Researcher: The target is an Hcp family effector of the bacterial type VI secretion system. Its site combines strands and neighbouring loops, and the binder is a nanobody.

Target: MSMPTYLTIIGEKQKLITGGCSSLESIGNNYQLGREDQILVESFDQHFGRPQGAQSGHRIHGPFTITKMLDKSTPLLFEAWRTGETLSLCTLDWYRVSPGGFQEHYFTMVYKDALITDIHISMPRWRDPAVAHITPLETVTFTYRTIASTHETCGTMGSDYWDEGTSA

Starting nanobody: EVQLVESGGGLVQPGGSLRLSCAASGRTFEILHFGWFRQAPGQEREFVALISLSGLRTDYSDSAKGRFTISRDNAKNTVYLQMNSLKPEDTGVYFCAAARHLDRGFEYWGQGTQVTVSS

Structure prediction before any mutation:
């Protein structure tokens, strides 16, 4: 069973962009006590690759994309996109059910010097019974210069630095 | 690694006030939850106060509510505990603690600062 993932964003200008974004005031009945300063992530997608057929092909870092509810961070993310604000730190925290039955933070993805490249906001037809239960969604796509991952329970780590000169 | 250094403890009369400070260094201060704990001689360490990343959420023990205020200054990498209307039962060593996530409890601890409330 998948547990939610939480995203914290620090911008160079706006600082803690995700501050209060998952408070009761911001997302209503969906808030979780203790996670008020992190975006509740509905989905996450990213992949890495090398060009097929190239024996020495350069690493290609795809952007990462999240889907979230509209919340207090939504206008601030728009401002970050509009101004090209560097996001000095983006931290994603993954949770699972531990052997003891509690939620445990087991995996972390850290991105440094990120930029928002795309924001897509959509609301399904609320009077369509097939999708009436789906809240409006915001999909945000980020690029970054540095990525690091950590399996918190096992203590394993991986990292990379990416820019156009390195990847191209 | 996070290093925490408390200061501001001392001797104060009942009804008095103290402001404790916790200077943090190491990992990015902005992604840490902070708390204050205290320990009286012969007793277990007990929770006093907690503050979230933004400062939006604060939690207090029953004994601290209405008298103590936790705050944070992200520009100075410092957490504060303003203690008012102090009572002799508030005497103890006060510890600053930090964690990235509260599900595993607090990961980093300071050395503590002594607070003594007596007439």
């Amino acid at each position: 069973m998948s547990m939610p993932t939480y995203l914290t964003i620090i911008g160079e200008k706006q600082k803690l962009i995700t501050g209060g974004c998952s408070s009761l005031e911001s997302i209503g009945n969906n808030y979780q006590l203790g996670r008020e300063d992190q975006i509740l992530v509905e989905s996450f997608d990213q992949h890495f690759g090398r060009p097929q057929g190239a024996q020495s092909g350069h690493r290609i870092h795809g952007p990462f994309t999240i889907t979230k509810m509209l919340d207090k961070s939504t206008p601030l993310l728009f401002e970050a996109w509009r101004t090209g604000e560097t996001l000095s730190l983006c931290t994603l925290d993954w949770y699972r059910v531990s052997p003891g039955g509690f939620q445990e933070h087991y995996f972390t993805m850290v991105y440094k010097d990120a930029l928002i490249t795309d924001i897509h906001i959509s609301m399904p037809r609320w009077r369509d019974p097939a999708v009436a239960h789906i809240t409006p969604l915001e999909t945000v796509t980020f690029t970054y210069r540095t990525i690091a991952s950590t399996h918190e329970t096992c203590g394993t780590m991986g990292s990379d630095y990416w820019d156009e000169g390195t990847s191209a | 690694e996070v290093q925490l250094v408390e200061s501001g403890g001392g001797l104060v009369q009942p009804g008095g006030s103290l402001r404790l400070s916790c200077a943090a260094s190491g990992r990015t201060f902005e992604i840490l939850h902070f708390g204050w704990f205290r320990q009286a001689p012969g007793q277990e360490r007990e929770f006093v106060a907690l503050i979230s990343l933004s400062g939006l959420r604060t939690d207090y023990s029953d004994s601290a509510k209405g008298r103590f205020t936790i705050s944070r200054d992200n520009a100075k990498n410092t957490v504060y505990l303003q203690m008012n209307s102090l009572k002799p039962e508030d005497t103890g060593v006060y510890f600053c603690a930090a964690a990235r996530h509260l599900d595993r409890g607090f990961e980093y601890w300071g050395q503590g600062t002594q607070v003594t409330v007596s007439s």

How do they meet?

Modeller: These structures and binding effects are model predictions, so experiments might show otherwise. Numbering runs sequentially along each chain, without an antibody scheme. The binder's CDR2 loop gathers hydrogen bonds around target D37, while its CDR3 reaches target D93, Y95, H105 and E152. This design is our first baseline.

Researcher: What does T28P+S52D+R104H do to the binder?

Modeller: T28 has no steady contact, S52 hydrogen-bonds to target D37, and R104 to the backbone of target H105. The mutant is predicted to bind more weakly. No reliable pose emerges, but an aspartate beside target D37 would plausibly be repelled.

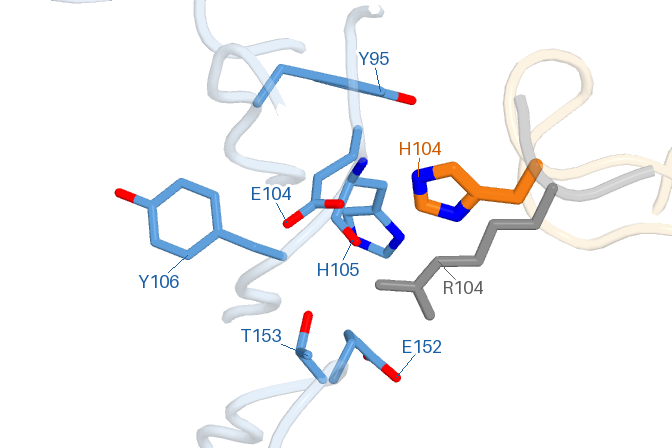
R104H overlaid on the baseline pose near target H105 and E152, with the old side chain gray, the new one orange and target residues blue. The close-ups each come from a single predicted structure, whose polar contacts are dashed; some don't hold up in repeat predictions, and the text doesn't count them.

Researcher: And S54M+D103I+R104Y?

Modeller: S54 hydrogen-bonds to target D37 and rests against target G19, D103 grazes target Y95 and Q103, and R104 bonds to target H105. Weaker binding is predicted, with an uncertain placement. Losing the serine hydroxyl may contribute.

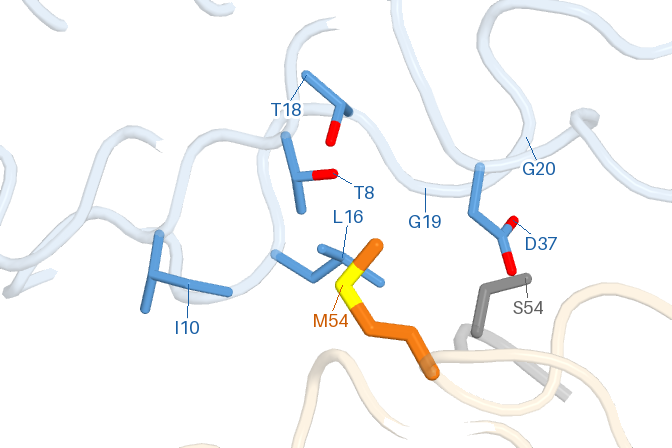
S54M overlaid on the baseline pose near target G19 and D37.

Researcher: What about S54E+L56Q+R100K?

Modeller: S54 bonds to target D37, L56 brushes target G20 and S23, and R100 forms a salt bridge with target E152. This mutant is expected to bind more weakly, and its pose is unresolved. Lysine keeps the positive charge, so I suspect the glutamate facing target D37.

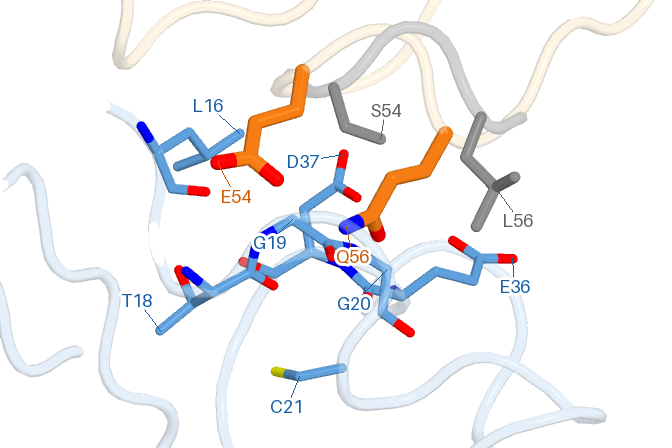
S54E+L56Q overlaid on the baseline pose near target G20 and D37.

Researcher: How does S52E+L53W+S54R fare?

Modeller: All three original residues hydrogen-bond to target D37, L53 through its backbone. The prediction is weaker binding, without a dependable pose. Three larger side chains may not fit around that aspartate.

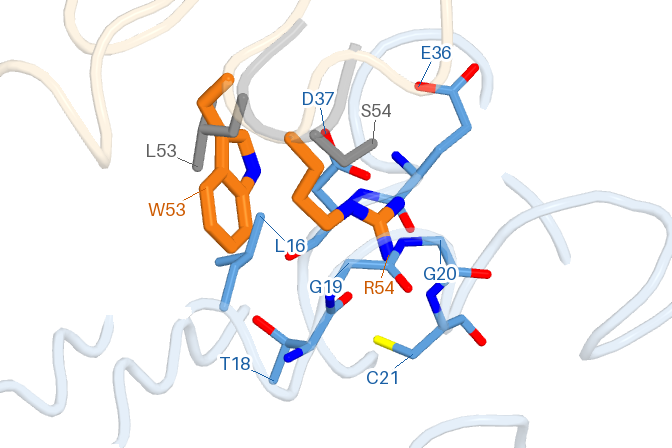
L53W+S54R overlaid on the baseline pose near target L16 and D37.

Researcher: And I31S+S52N+H101E?

Modeller: I31 skims target L89, S52 bonds to target D37, and H101 hydrogen-bonds to target D93, Y95 and H105. The mutant is predicted to bind more weakly. Its contacts are uncertain, though glutamate could both disrupt the histidine's bonds and repel target D93.

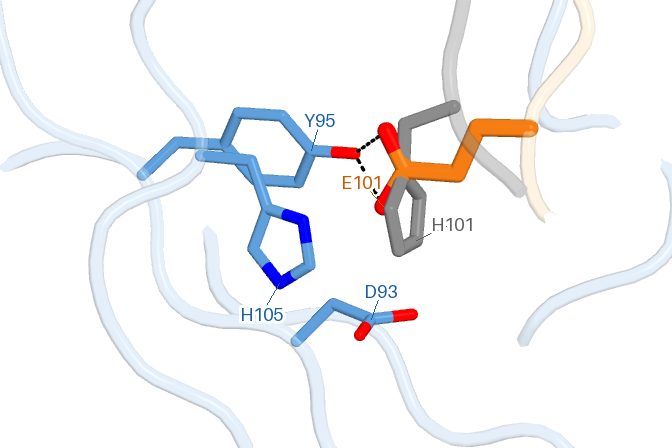
H101E with target D93, Y95 and H105.

Researcher: What happens with S52A+L53M+G55A+L56A?

Modeller: S52 and L53 hold target D37, G55 has no steady partner, and L56 only brushes the target. Modelled binding is weaker, with no settled pose. Alanine cannot supply the serine's hydrogen bond, and replacing glycine may restrict the loop, but these effects cannot be separated.

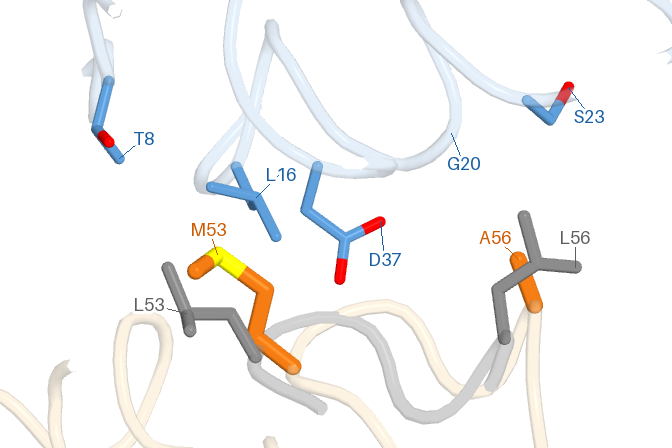
L53M+L56A with target L16, G20, S23 and D37.

Researcher: And S52R+L53H+D103Q?

Modeller: S52 and L53 bond to target D37, while D103 lightly touches target Y95 and Q103. This one is expected to bind more weakly and cannot be placed reliably. Arginine complements aspartate in charge, but may be too long for the serine's space.

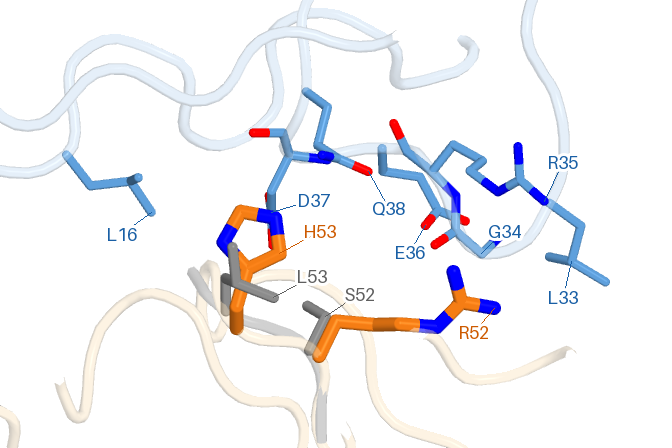
S52R+L53H overlaid on the baseline pose near target E36, D37 and Q38.

Researcher: What about T28Y+I31A+H33Y+L102N?

Modeller: T28 and L102 lack steady contacts, I31 skims target L89, and H33 grazes target G34. The mutant is predicted to bind much more tightly and becomes the baseline. Y28 lies against target S88, L89 and K112, A31 meets target I10, and N102 hydrogen-bonds to the backbone of target G34. Y33 remains peripheral.

Elsewhere, binder E30 reaches target K15, D103 bonds to target Y95 and R104 packs against target H105, while S54 leaves target G19. Bringing CDR1 onto the strands probably broadens the interface, although no single mutation can take the credit.

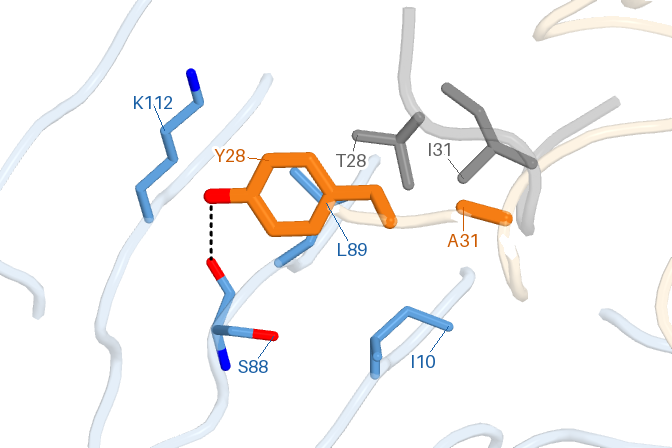
T28Y+I31A with target I10, S88, L89 and K112.

Researcher: What does A31F do?

Modeller: A31 sits against target I10. With phenylalanine, the nanobody is predicted to bind much more weakly and has no trustworthy pose. The space probably accommodates a methyl group but not a ring, despite its hydrophobic neighbours.

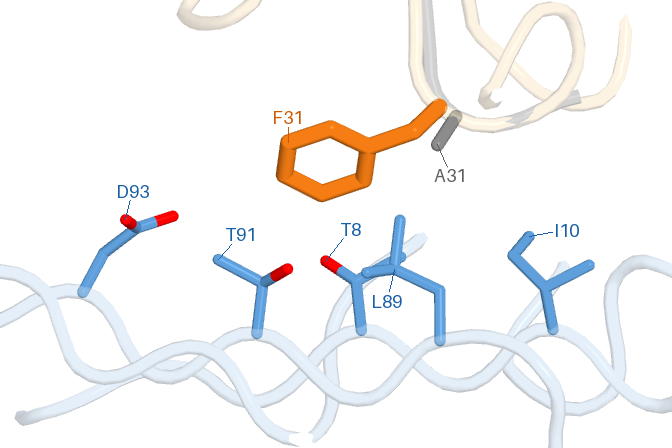
A31F with target I10, L89 and T91.

Researcher: And Y28T+H101P+R104K?

Modeller: Y28 covers target S88, L89 and K112, H101 bonds to target D93 and touches target H105, and R104 bonds to target H105 and E152. Predicted binding weakens. T28 now touches target I10 and P101 target Q38, while K104 retains a salt bridge to target E152. Losing the aromatic packing and several hydrogen bonds likely outweighs gains such as a bond from Y33 to target G34.

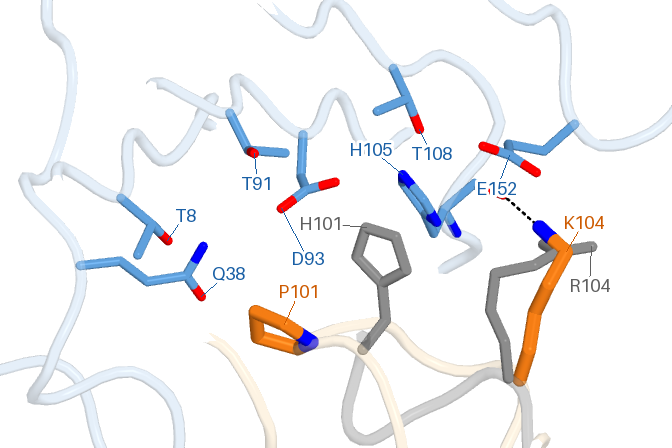
H101P+R104K with target Q38, D93, H105 and E152.

Researcher: How about L53S+S54M+D103G?

Modeller: L53 contacts target L16 and D37, and S54 bonds to target D37. D103 has a salt bridge to target R35 and a hydrogen bond to target Y95. The mutant is expected to bind far more weakly. Its placement is unclear, perhaps because two loops lose polar contacts together.

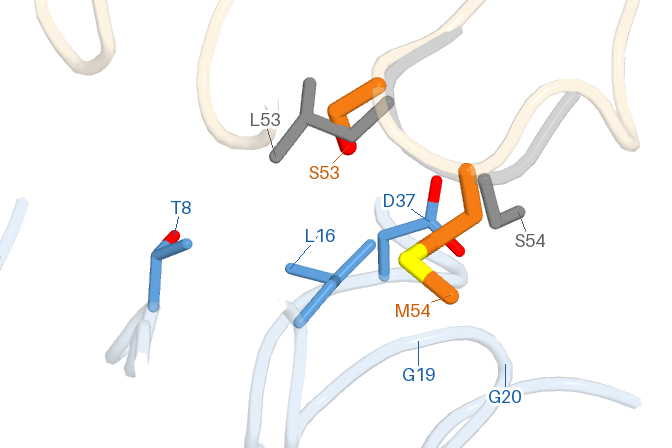
L53S+S54M overlaid on the baseline pose near target L16 and D37.

Researcher: And L53F alone?

Modeller: L53 packs against target L16 and D37, with a backbone hydrogen bond to the latter. Weaker binding is predicted. Phenylalanine keeps all of this and adds target T8, so the contacts do not explain the result.

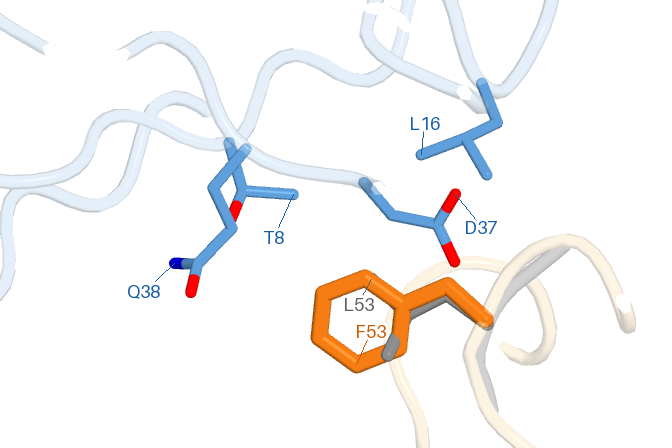
L53F with target T8, L16 and D37.

Researcher: What comes of L53P+A99S+G105D?

Modeller: L53 has those same contacts, while A99 and G105 have no steady ones. This mutant is predicted to bind more tightly and becomes the baseline. P53 keeps only the packing against target D37, S99 finds no partner, and D105 grazes target H105.

Binder S54, R57 and H101 gain packing against target G19, E36 and D93 respectively, while E30 loses target K15 and D103 loses its bonds to target R35 and Y95. Proline may hold CDR2 in a suitable shape, but its effect is not isolated.

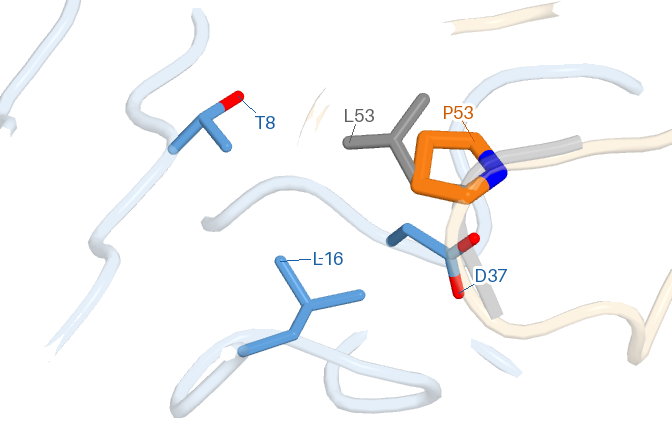
L53P with target T8, L16 and D37.

Researcher: And Y33N+S52D+N102G?

Modeller: Y33 brushes target G34 and Q38, S52 bonds to target D37, and N102 now hydrogen-bonds to target Y95. Much weaker binding is expected, with no credible pose. Repulsion from target D37 and loss of the asparagine's bond could both contribute.

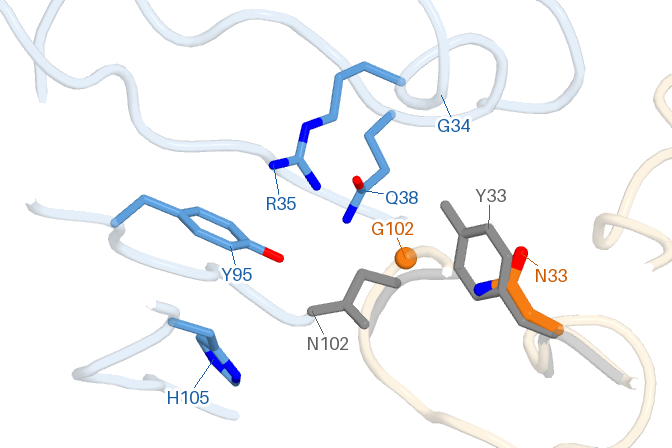
Y33N+N102G overlaid on the baseline pose near target G34, Q38 and Y95.

Researcher: What about R27W?

Modeller: R27 makes no lasting target contact. The mutant is predicted to bind more tightly and takes over as the baseline. W27 lies against target L89 and K112, where its broad ring probably covers the leucine and the hydrocarbon part of the lysine.

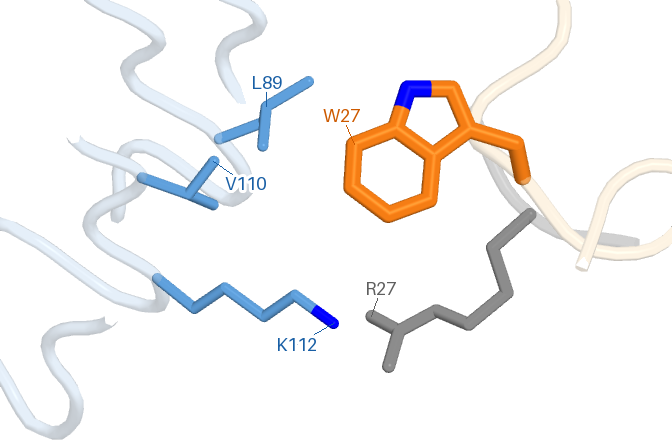
R27W with target L89, V110 and K112.

Researcher: And N102P?

Modeller: N102 hydrogen-bonds to target Y95. With proline, the binder is predicted to bind much more weakly. P102 touches target R35 instead, and H101 loses packing against target D93 and T108, although E30 regains target K15 and R104 moves away from the like charge of target R35. Proline removes the side-chain amide and may also distort CDR3.

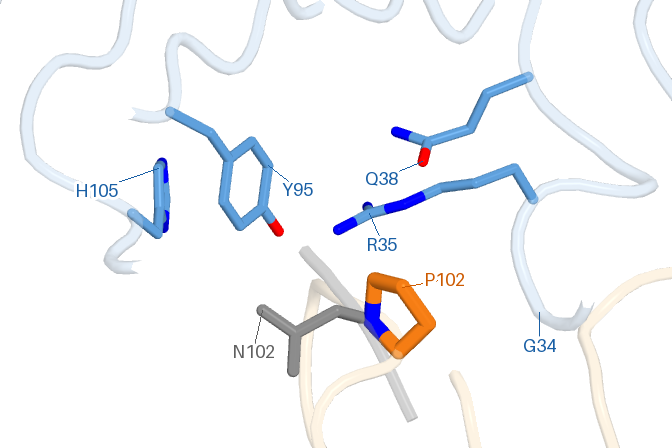
N102P with target R35, Y95 and H105.

Researcher: Which design is best overall?

Modeller: The one carrying R27W+T28Y+I31A+H33Y+L53P+A99S+L102N+G105D. It is predicted to bind much more tightly than the start, with a confidently modelled interface.

Its sequence: EVQLVESGGGLVQPGGSLRLSCAASGWYFEALYFGWFRQAPGQEREFVALISPSGLRTDYSDSAKGRFTISRDNAKNTVYLQMNSLKPEDTGVYFCAASRHNDRDFEYWGQGTQVTVSS

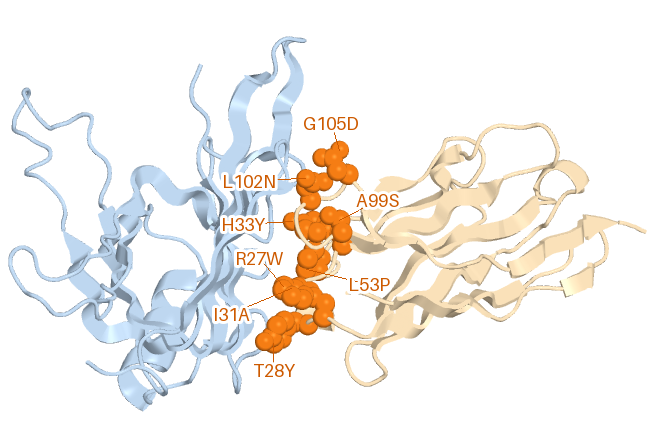
The final complex, with the target pale blue, the binder pale orange and side chains that differ from the start as orange spheres.

Researcher: So what does this target want from a binder?

Modeller: The predictions favor three contact areas. In CDR1, they favor aromatics at 27 and 28 over the target patch around L89, with a small alanine at 31 against target I10. Of the retained mutations, only R27W shows a benefit on its own.

In CDR2, they favor small hydrogen-bond donors, S52 and S54, around target D37, with proline fitting between them. Every mutant replacing either serine is predicted to bind more weakly, though each carries other mutations too.

In CDR3, they favor polar side chains, with H101 bonding to target D93 and N102 to target Y95.

The single mutations argue against phenylalanine at binder positions 31 and 53 and proline at 102. The combinations argue, less directly, against acidic or bulky residues at 52 and 54, and against replacing H101.